Client: The target is a gamma-glutamylcyclotransferase AIG2-like domain-containing protein from Cytophagales, possibly just one domain of it: MEYLFVYGTLLSTFPENPFRLFLEKNTQFVGEAFTYGKLFLVDYYPGLIPNNHHENHKVFGEIVNFNGSLDILAYLDEYEDFNSNDISNSLYIRELKECFLLENNKSFNCHTYIYNKNVDNLKFLTNGRFILR

My starting antibody Fv is: VH: QVQLQESGPGLVKPSETLSLTCTVSGGLISGQTWSWIRQPPGKGLEWIGYILSSGIAAYNPSLRSRVTISVDTSKNQFSLKLSSVTAADTAVYYCARAPWLYHGAVSGFDIWGQGTMVTVSS VL: DIQMTQSPSSLSASVGDRVTITCQASQDIYKHLNWYQQKPGKAPKLLIYDADSLQTGVPSRFSGSGSGTDFTFTISSLQPEDIATYYCQQSLRAPLTFGLGTKVDIK

How does it sit?

Consultant: All structures and outcomes here are computational estimates, and none has been measured. Numbering runs sequentially along each chain; H: and L: mark the antibody's heavy and light chains, and unprefixed residues are the target's.

CDR-H2 covers the helical residues Pro18, Phe19, Phe22 and Tyr75. In CDR-H3, H:His103 lies among Tyr44, Tyr45, Tyr79 and Tyr92, hydrogen-bonding to Thr9 and Glu80. The light chain meets Asp43, Tyr44 and Arg133.

Client: Does H:p.Ser54Asn make a better or a worse binder?

Consultant: A better one, by prediction. Both side chains rest against Tyr75, but the longer amide may fit this spot more fully. H:Tyr102 also gains contacts with Tyr45 and Glu80, while H:His103 loses Tyr92. This becomes the working design.

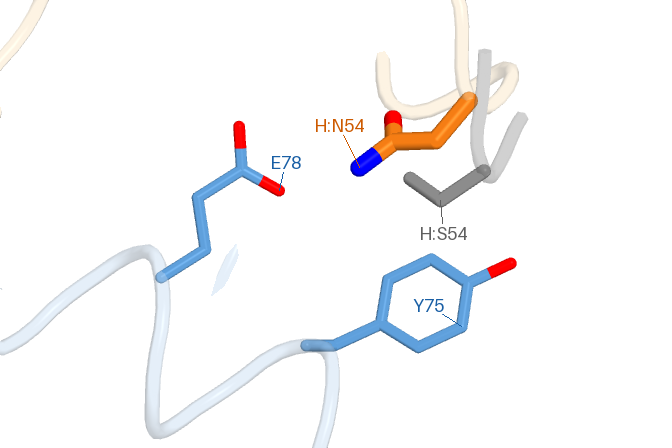
H:p.Ser54Asn near Tyr75 and Glu78, with the old side chain gray, the new one orange and target residues blue. Dashes in these pictures mark polar contacts in a single prediction; the text follows the consensus of the predictions, so the two can differ.

Client: Summarise the consequence of H:p.Tyr50Asn + L:p.Arg93Lys.

Consultant: Greatly reduced predicted binding. H:Tyr50 lies on Pro18 and L:Arg93 on Leu132, whereas the mutant cannot be placed reliably. Losing an aromatic ring against proline could be costly, but the swaps are not separated.

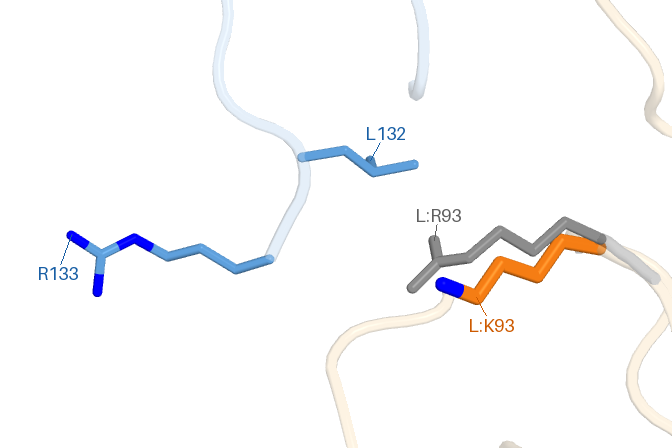
L:p.Arg93Lys beside Leu132 and Arg133.

Client: Would H:p.Ile56Thr + H:p.Tyr102Glu + L:p.Ala94Glu be a step backward?

Consultant: Yes, predicted binding worsens sharply, and no dependable arrangement emerges. Threonine offers less hydrocarbon to Pro18, Phe19, Phe22 and Tyr75. The glutamates replace residues near acids: H:Tyr102 touches Glu80 and Asp81, and L:Ala94 grazes Glu16. Poorer packing and charge repulsion could both contribute.

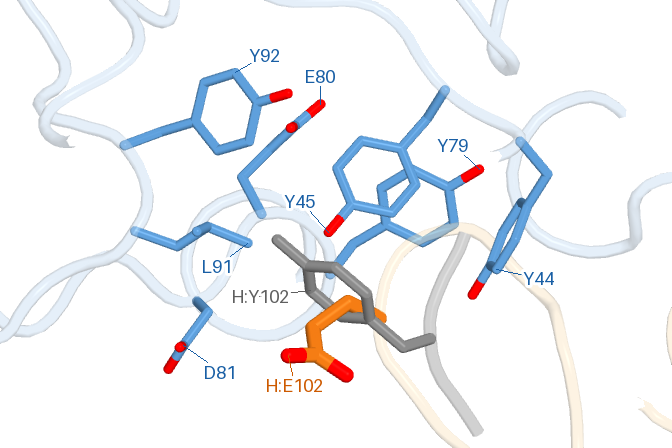
H:p.Tyr102Glu with Tyr44, Tyr45, Glu80 and Asp81.

Client: Is H:p.Gly31Lys better or worse?

Consultant: Neither; predicted binding stays comparable. The glycine has no lasting target contact. Lysine reaches Glu78 but forms no salt bridge, and a flexible, probably exposed touch may be worth little. The working design stays.

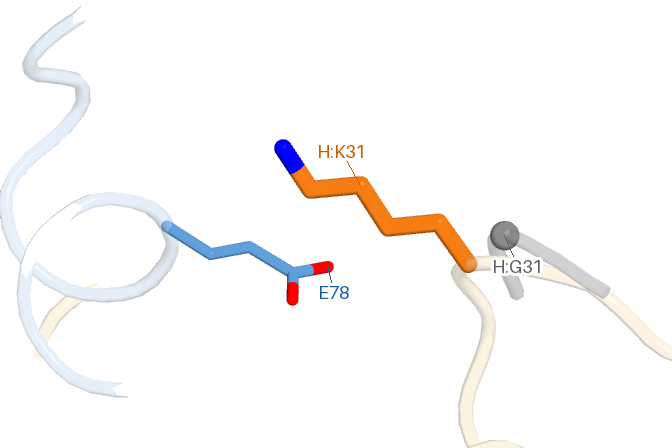
H:p.Gly31Lys beside Glu78.

Client: What does H:p.Tyr102His do to binding?

Consultant: It is essentially unaltered in the prediction. Histidine keeps the backbone hydrogen bond to Tyr44 and the Tyr45 contact. It gives up Glu80 and Leu91 but adds hydrogen bonding to Tyr44 and Asp81, and H:His103 regains Tyr92. The trade looks even, and tyrosine stays.

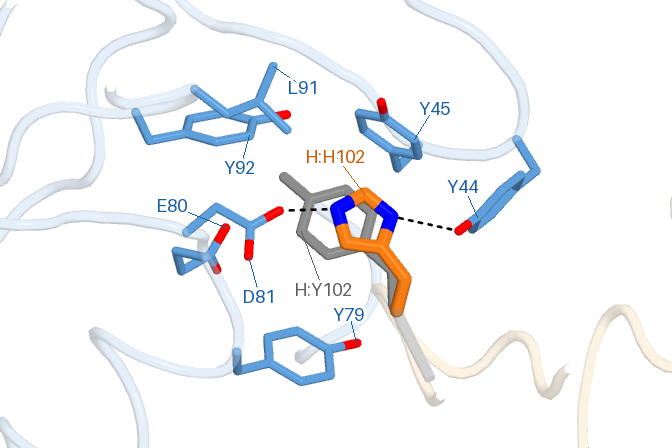
H:p.Tyr102His with Tyr44, Tyr45, Asp81 and Leu91.

Client: Would H:p.Asn54Leu + H:p.Tyr102Trp set us back?

Consultant: Yes, a long way, the prediction says. Leucine still meets Tyr75 but lacks the polar amide. Tryptophan keeps Tyr44, Asp81 and Leu91 while losing Tyr45 and Glu80, and H:His103 no longer nestles against Thr9. The larger ring may unseat the loop, though either swap could be responsible.

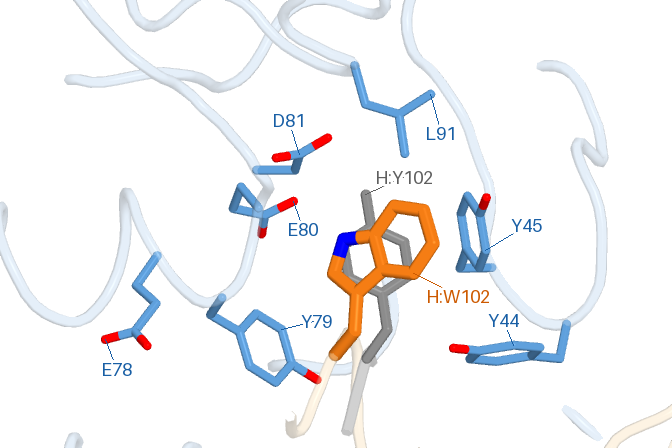
H:p.Tyr102Trp with Tyr44, Tyr45, Glu80 and Asp81.

Client: Does L:p.Asp28Pro + L:p.Leu92Ser help or hurt?

Consultant: Neither; expected binding is comparable. Proline only brushes Arg133, as aspartate does, and serine gives up leucine's contact with Tyr44. That contact seems dispensable, perhaps because other residues also surround the ring. Neither swap is kept.

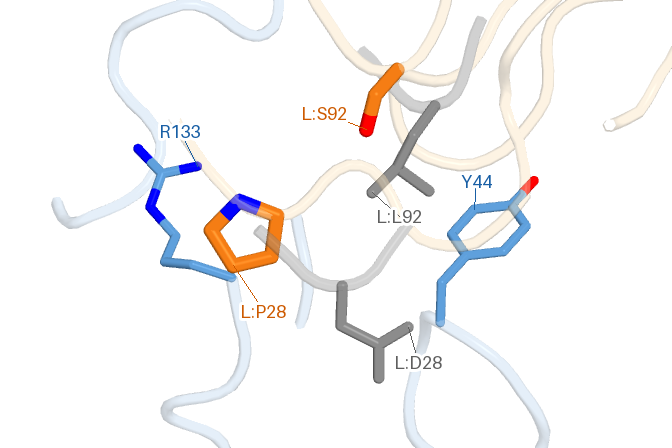
L:p.Asp28Pro + L:p.Leu92Ser with Tyr44 and Arg133.

Client: Sum up H:p.Ala105Glu + L:p.Tyr30Arg.

Consultant: Much weaker predicted binding, with no trustworthy placement. H:Ala105 and L:Tyr30 both sit against Tyr44, and the latter also touches Asp43. Long, charged side chains may suit that aromatic surface poorly, but their separate effects are unknown.

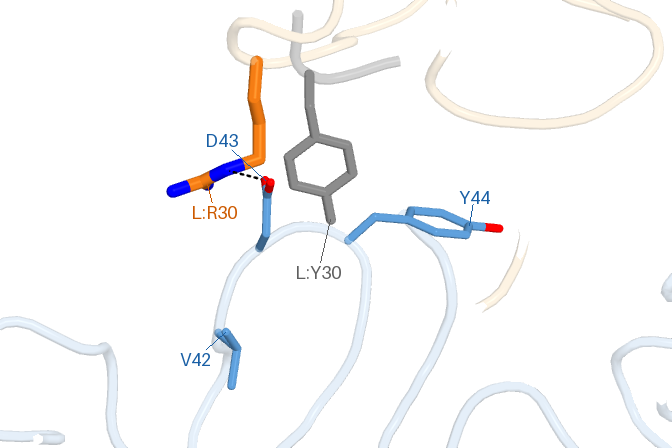
L:p.Tyr30Arg near Val42, Asp43 and Tyr44.

Client: Would H:p.Ile56Leu + L:p.Gln27Arg + L:p.Arg93Tyr be a step backward?

Consultant: No, a large predicted step forward. Leucine touches the same Pro18, Phe19, Phe22 and Tyr75 as isoleucine. Where glutamine only skims Arg133, arginine lies along Leu132 and Arg133 and hydrogen-bonds to the latter's backbone. Tyrosine keeps Leu132 and adds Pro15, a good partner for a ring, while L:Asp28 settles against Arg133. The broader light-chain footprint may help, but this mutant cannot apportion credit. All three swaps enter the working design.

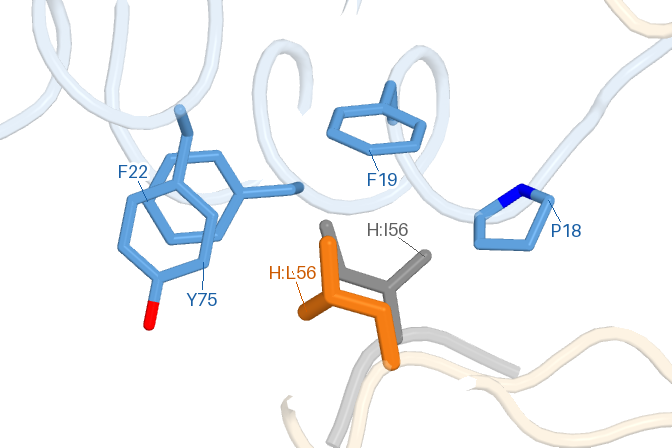
H:p.Ile56Leu against Pro18, Phe19, Phe22 and Tyr75.

Client: Is H:p.Leu56Ile + H:p.Gly104Glu better or worse?

Consultant: Far worse, as modelled. Isoleucine loses Pro18. Glutamate, replacing a glycine that just grazes Asn17 and Tyr79, hydrogen-bonds to Asn17 and forms a salt bridge with Arg133. Yet H:Tyr102 loses its hydrogen bond to Glu80 and L:Arg27 leaves Leu132, suggesting that the new bonds come at the expense of overall fit.

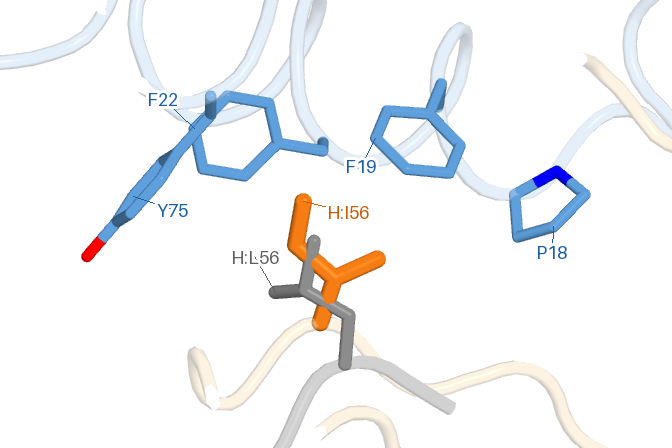
H:p.Leu56Ile with Pro18, Phe19, Phe22 and Tyr75.

Client: Summarise the effect of H:p.Gly104Arg + L:p.Asp28Glu.

Consultant: Reduced predicted binding. Arginine leans on Asn17, and the longer light-chain acid adds a salt bridge to its Arg133 contact, but H:Tyr102 loses Glu80 altogether. Bulk in place of glycine may shift CDR-H3, although neither swap is isolated.

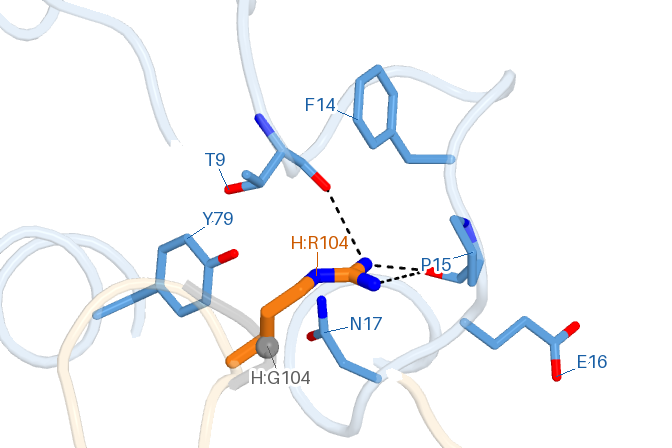
H:p.Gly104Arg near Thr9, Asn17 and Tyr79.

Client: Would H:p.Gly104Glu alone be a step backward?

Consultant: Yes, predicted binding falls steeply. Glutamate again reaches Asn17 and pairs with Arg133, but H:Tyr50 and H:Leu56 both lose Pro18, and the H:Arg64 salt bridge to Glu16 goes. Since the mutants with either charge fare poorly, I suspect this position needs glycine's small size or backbone freedom.

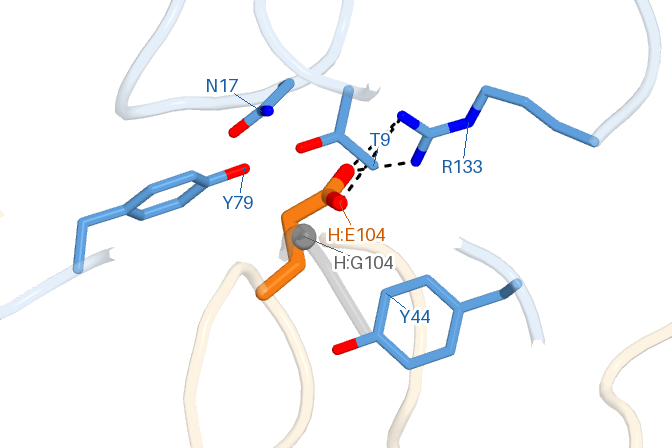
H:p.Gly104Glu with Asn17, Tyr79 and Arg133.

Client: Does H:p.Ser53Thr improve or weaken the binder?

Consultant: Neither; predicted binding is about the same. Neither residue holds a contact with the target, so the extra methyl presumably has nothing to engage. Serine stays.

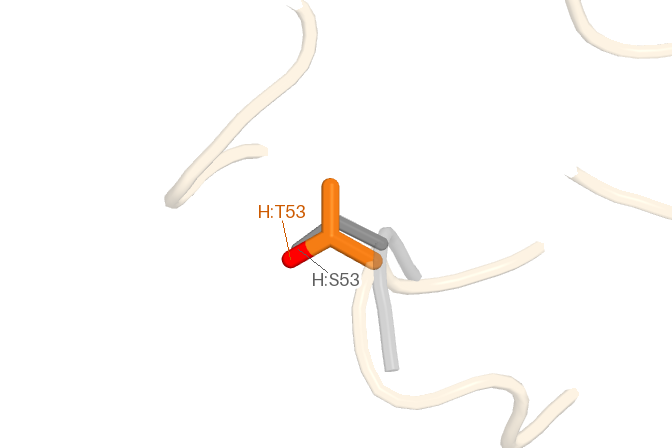
H:p.Ser53Thr, with no target residue close enough to be drawn.

Client: What follows from H:p.Tyr102His + H:p.Ala105Gly?

Consultant: Enhanced predicted binding. Histidine again retains Tyr44 and Tyr45, trades Glu80 and Leu91 for a hydrogen bond to Asp81, and H:His103 regains Tyr92. Glycine scarcely reaches Tyr44, which alanine rests on, but may let the loop settle. Histidine alone makes little difference in the earlier design; with the background changed, though, I cannot credit glycine alone. Both join the working design.

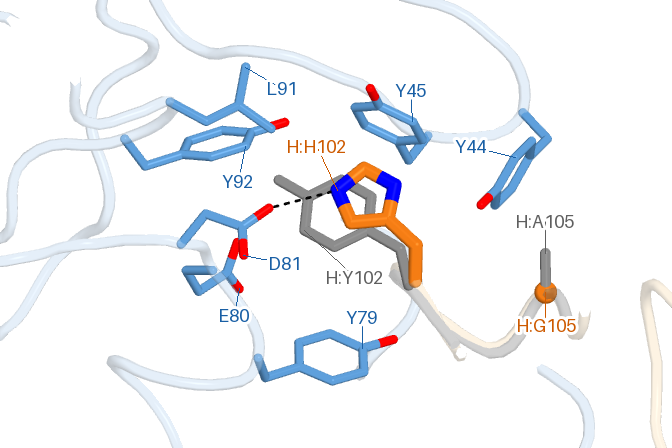
H:p.Tyr102His + H:p.Ala105Gly with Tyr44, Tyr45, Asp81 and Tyr92.

Client: Would H:p.Leu56Ile by itself set us back?

Consultant: Yes, predicted binding worsens greatly. Isoleucine touches the same target residues, but H:Leu52 loses Pro18, L:Tyr93 loses Pro15, and L:Tyr30 no longer lies against Arg133. Branching nearer the backbone may alter how the whole Fv sits. This isolates leucine's advantage here, and leucine stays.

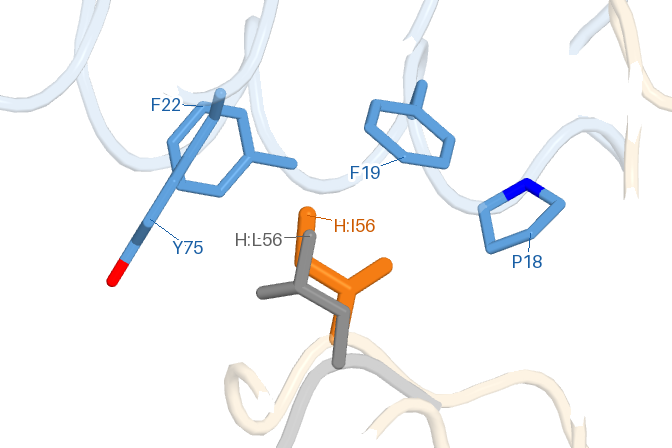
H:p.Leu56Ile beside Pro18, Phe19, Phe22 and Tyr75.

Client: On this working design, is H:p.Gly104Glu better or worse?

Consultant: Far worse by prediction, with no credible binding arrangement. The glycine now makes a backbone hydrogen bond to Tyr79, and that close approach probably leaves little room for a side chain.

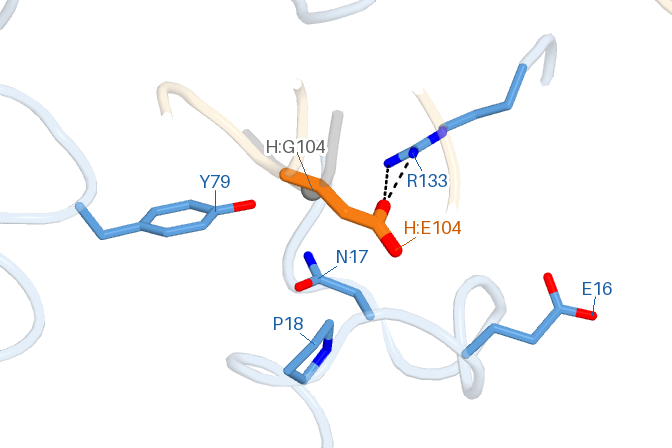
H:p.Gly104Glu near Asn17, Pro18, Tyr79 and Arg133.

Client: Which design is best overall?

Consultant: The one carrying H:p.Ser54Asn + H:p.Ile56Leu + H:p.Tyr102His + H:p.Ala105Gly + L:p.Gln27Arg + L:p.Arg93Tyr. It is predicted to bind far better than the start, with a confidently modelled interface. Its sequence is: VH: QVQLQESGPGLVKPSETLSLTCTVSGGLISGQTWSWIRQPPGKGLEWIGYILSNGLAAYNPSLRSRVTISVDTSKNQFSLKLSSVTAADTAVYYCARAPWLHHGGVSGFDIWGQGTMVTVSS VL: DIQMTQSPSSLSASVGDRVTITCQASRDIYKHLNWYQQKPGKAPKLLIYDADSLQTGVPSRFSGSGSGTDFTFTISSLQPEDIATYYCQQSLYAPLTFGLGTKVDIK

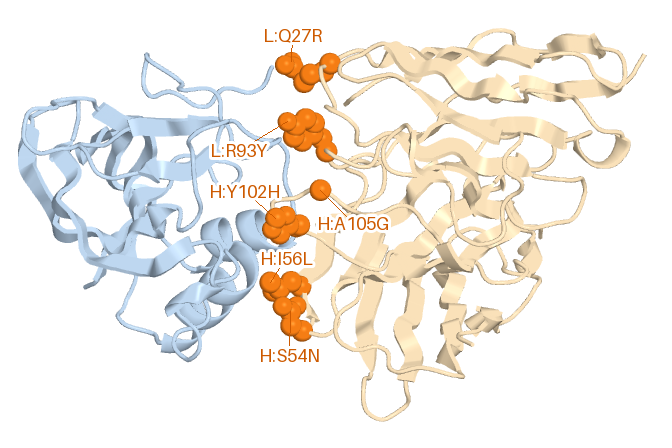
The whole final complex, with the target pale blue, the binder pale orange and side chains that differ from the start as orange spheres.

Client: What does this target want from a binder?

Consultant: The predictions favor hydrophobic cover for Pro18, Phe19 and Phe22, specifically from H:Leu56, supported by H:Tyr50, H:Leu52 and H:Leu101. Alongside, polar H:Asn54 meets Tyr75 and, in the final model, hydrogen-bonds to Glu78.

Around Tyr44, Tyr45 and Tyr79, they favor a compact CDR-H3: H:His102 bonding to Asp81, H:His103 to Thr9, and glycines following, though the case for H:Gly105 rests on a paired swap. On the light chain, the favored design keeps L:Tyr30 against Tyr44 and spreads L:Arg27 and L:Tyr93 over Pro15, Leu132 and Arg133, gains seen only in combination.

They argue most clearly against isoleucine at H:56 and glutamate at H:104. More tentatively, avoid arginine at H:104, tryptophan or an acid at H:102, charges crowding Tyr44, and removing the H:Tyr50 ring. A new salt bridge is not expected to pay if it disturbs the surrounding fit.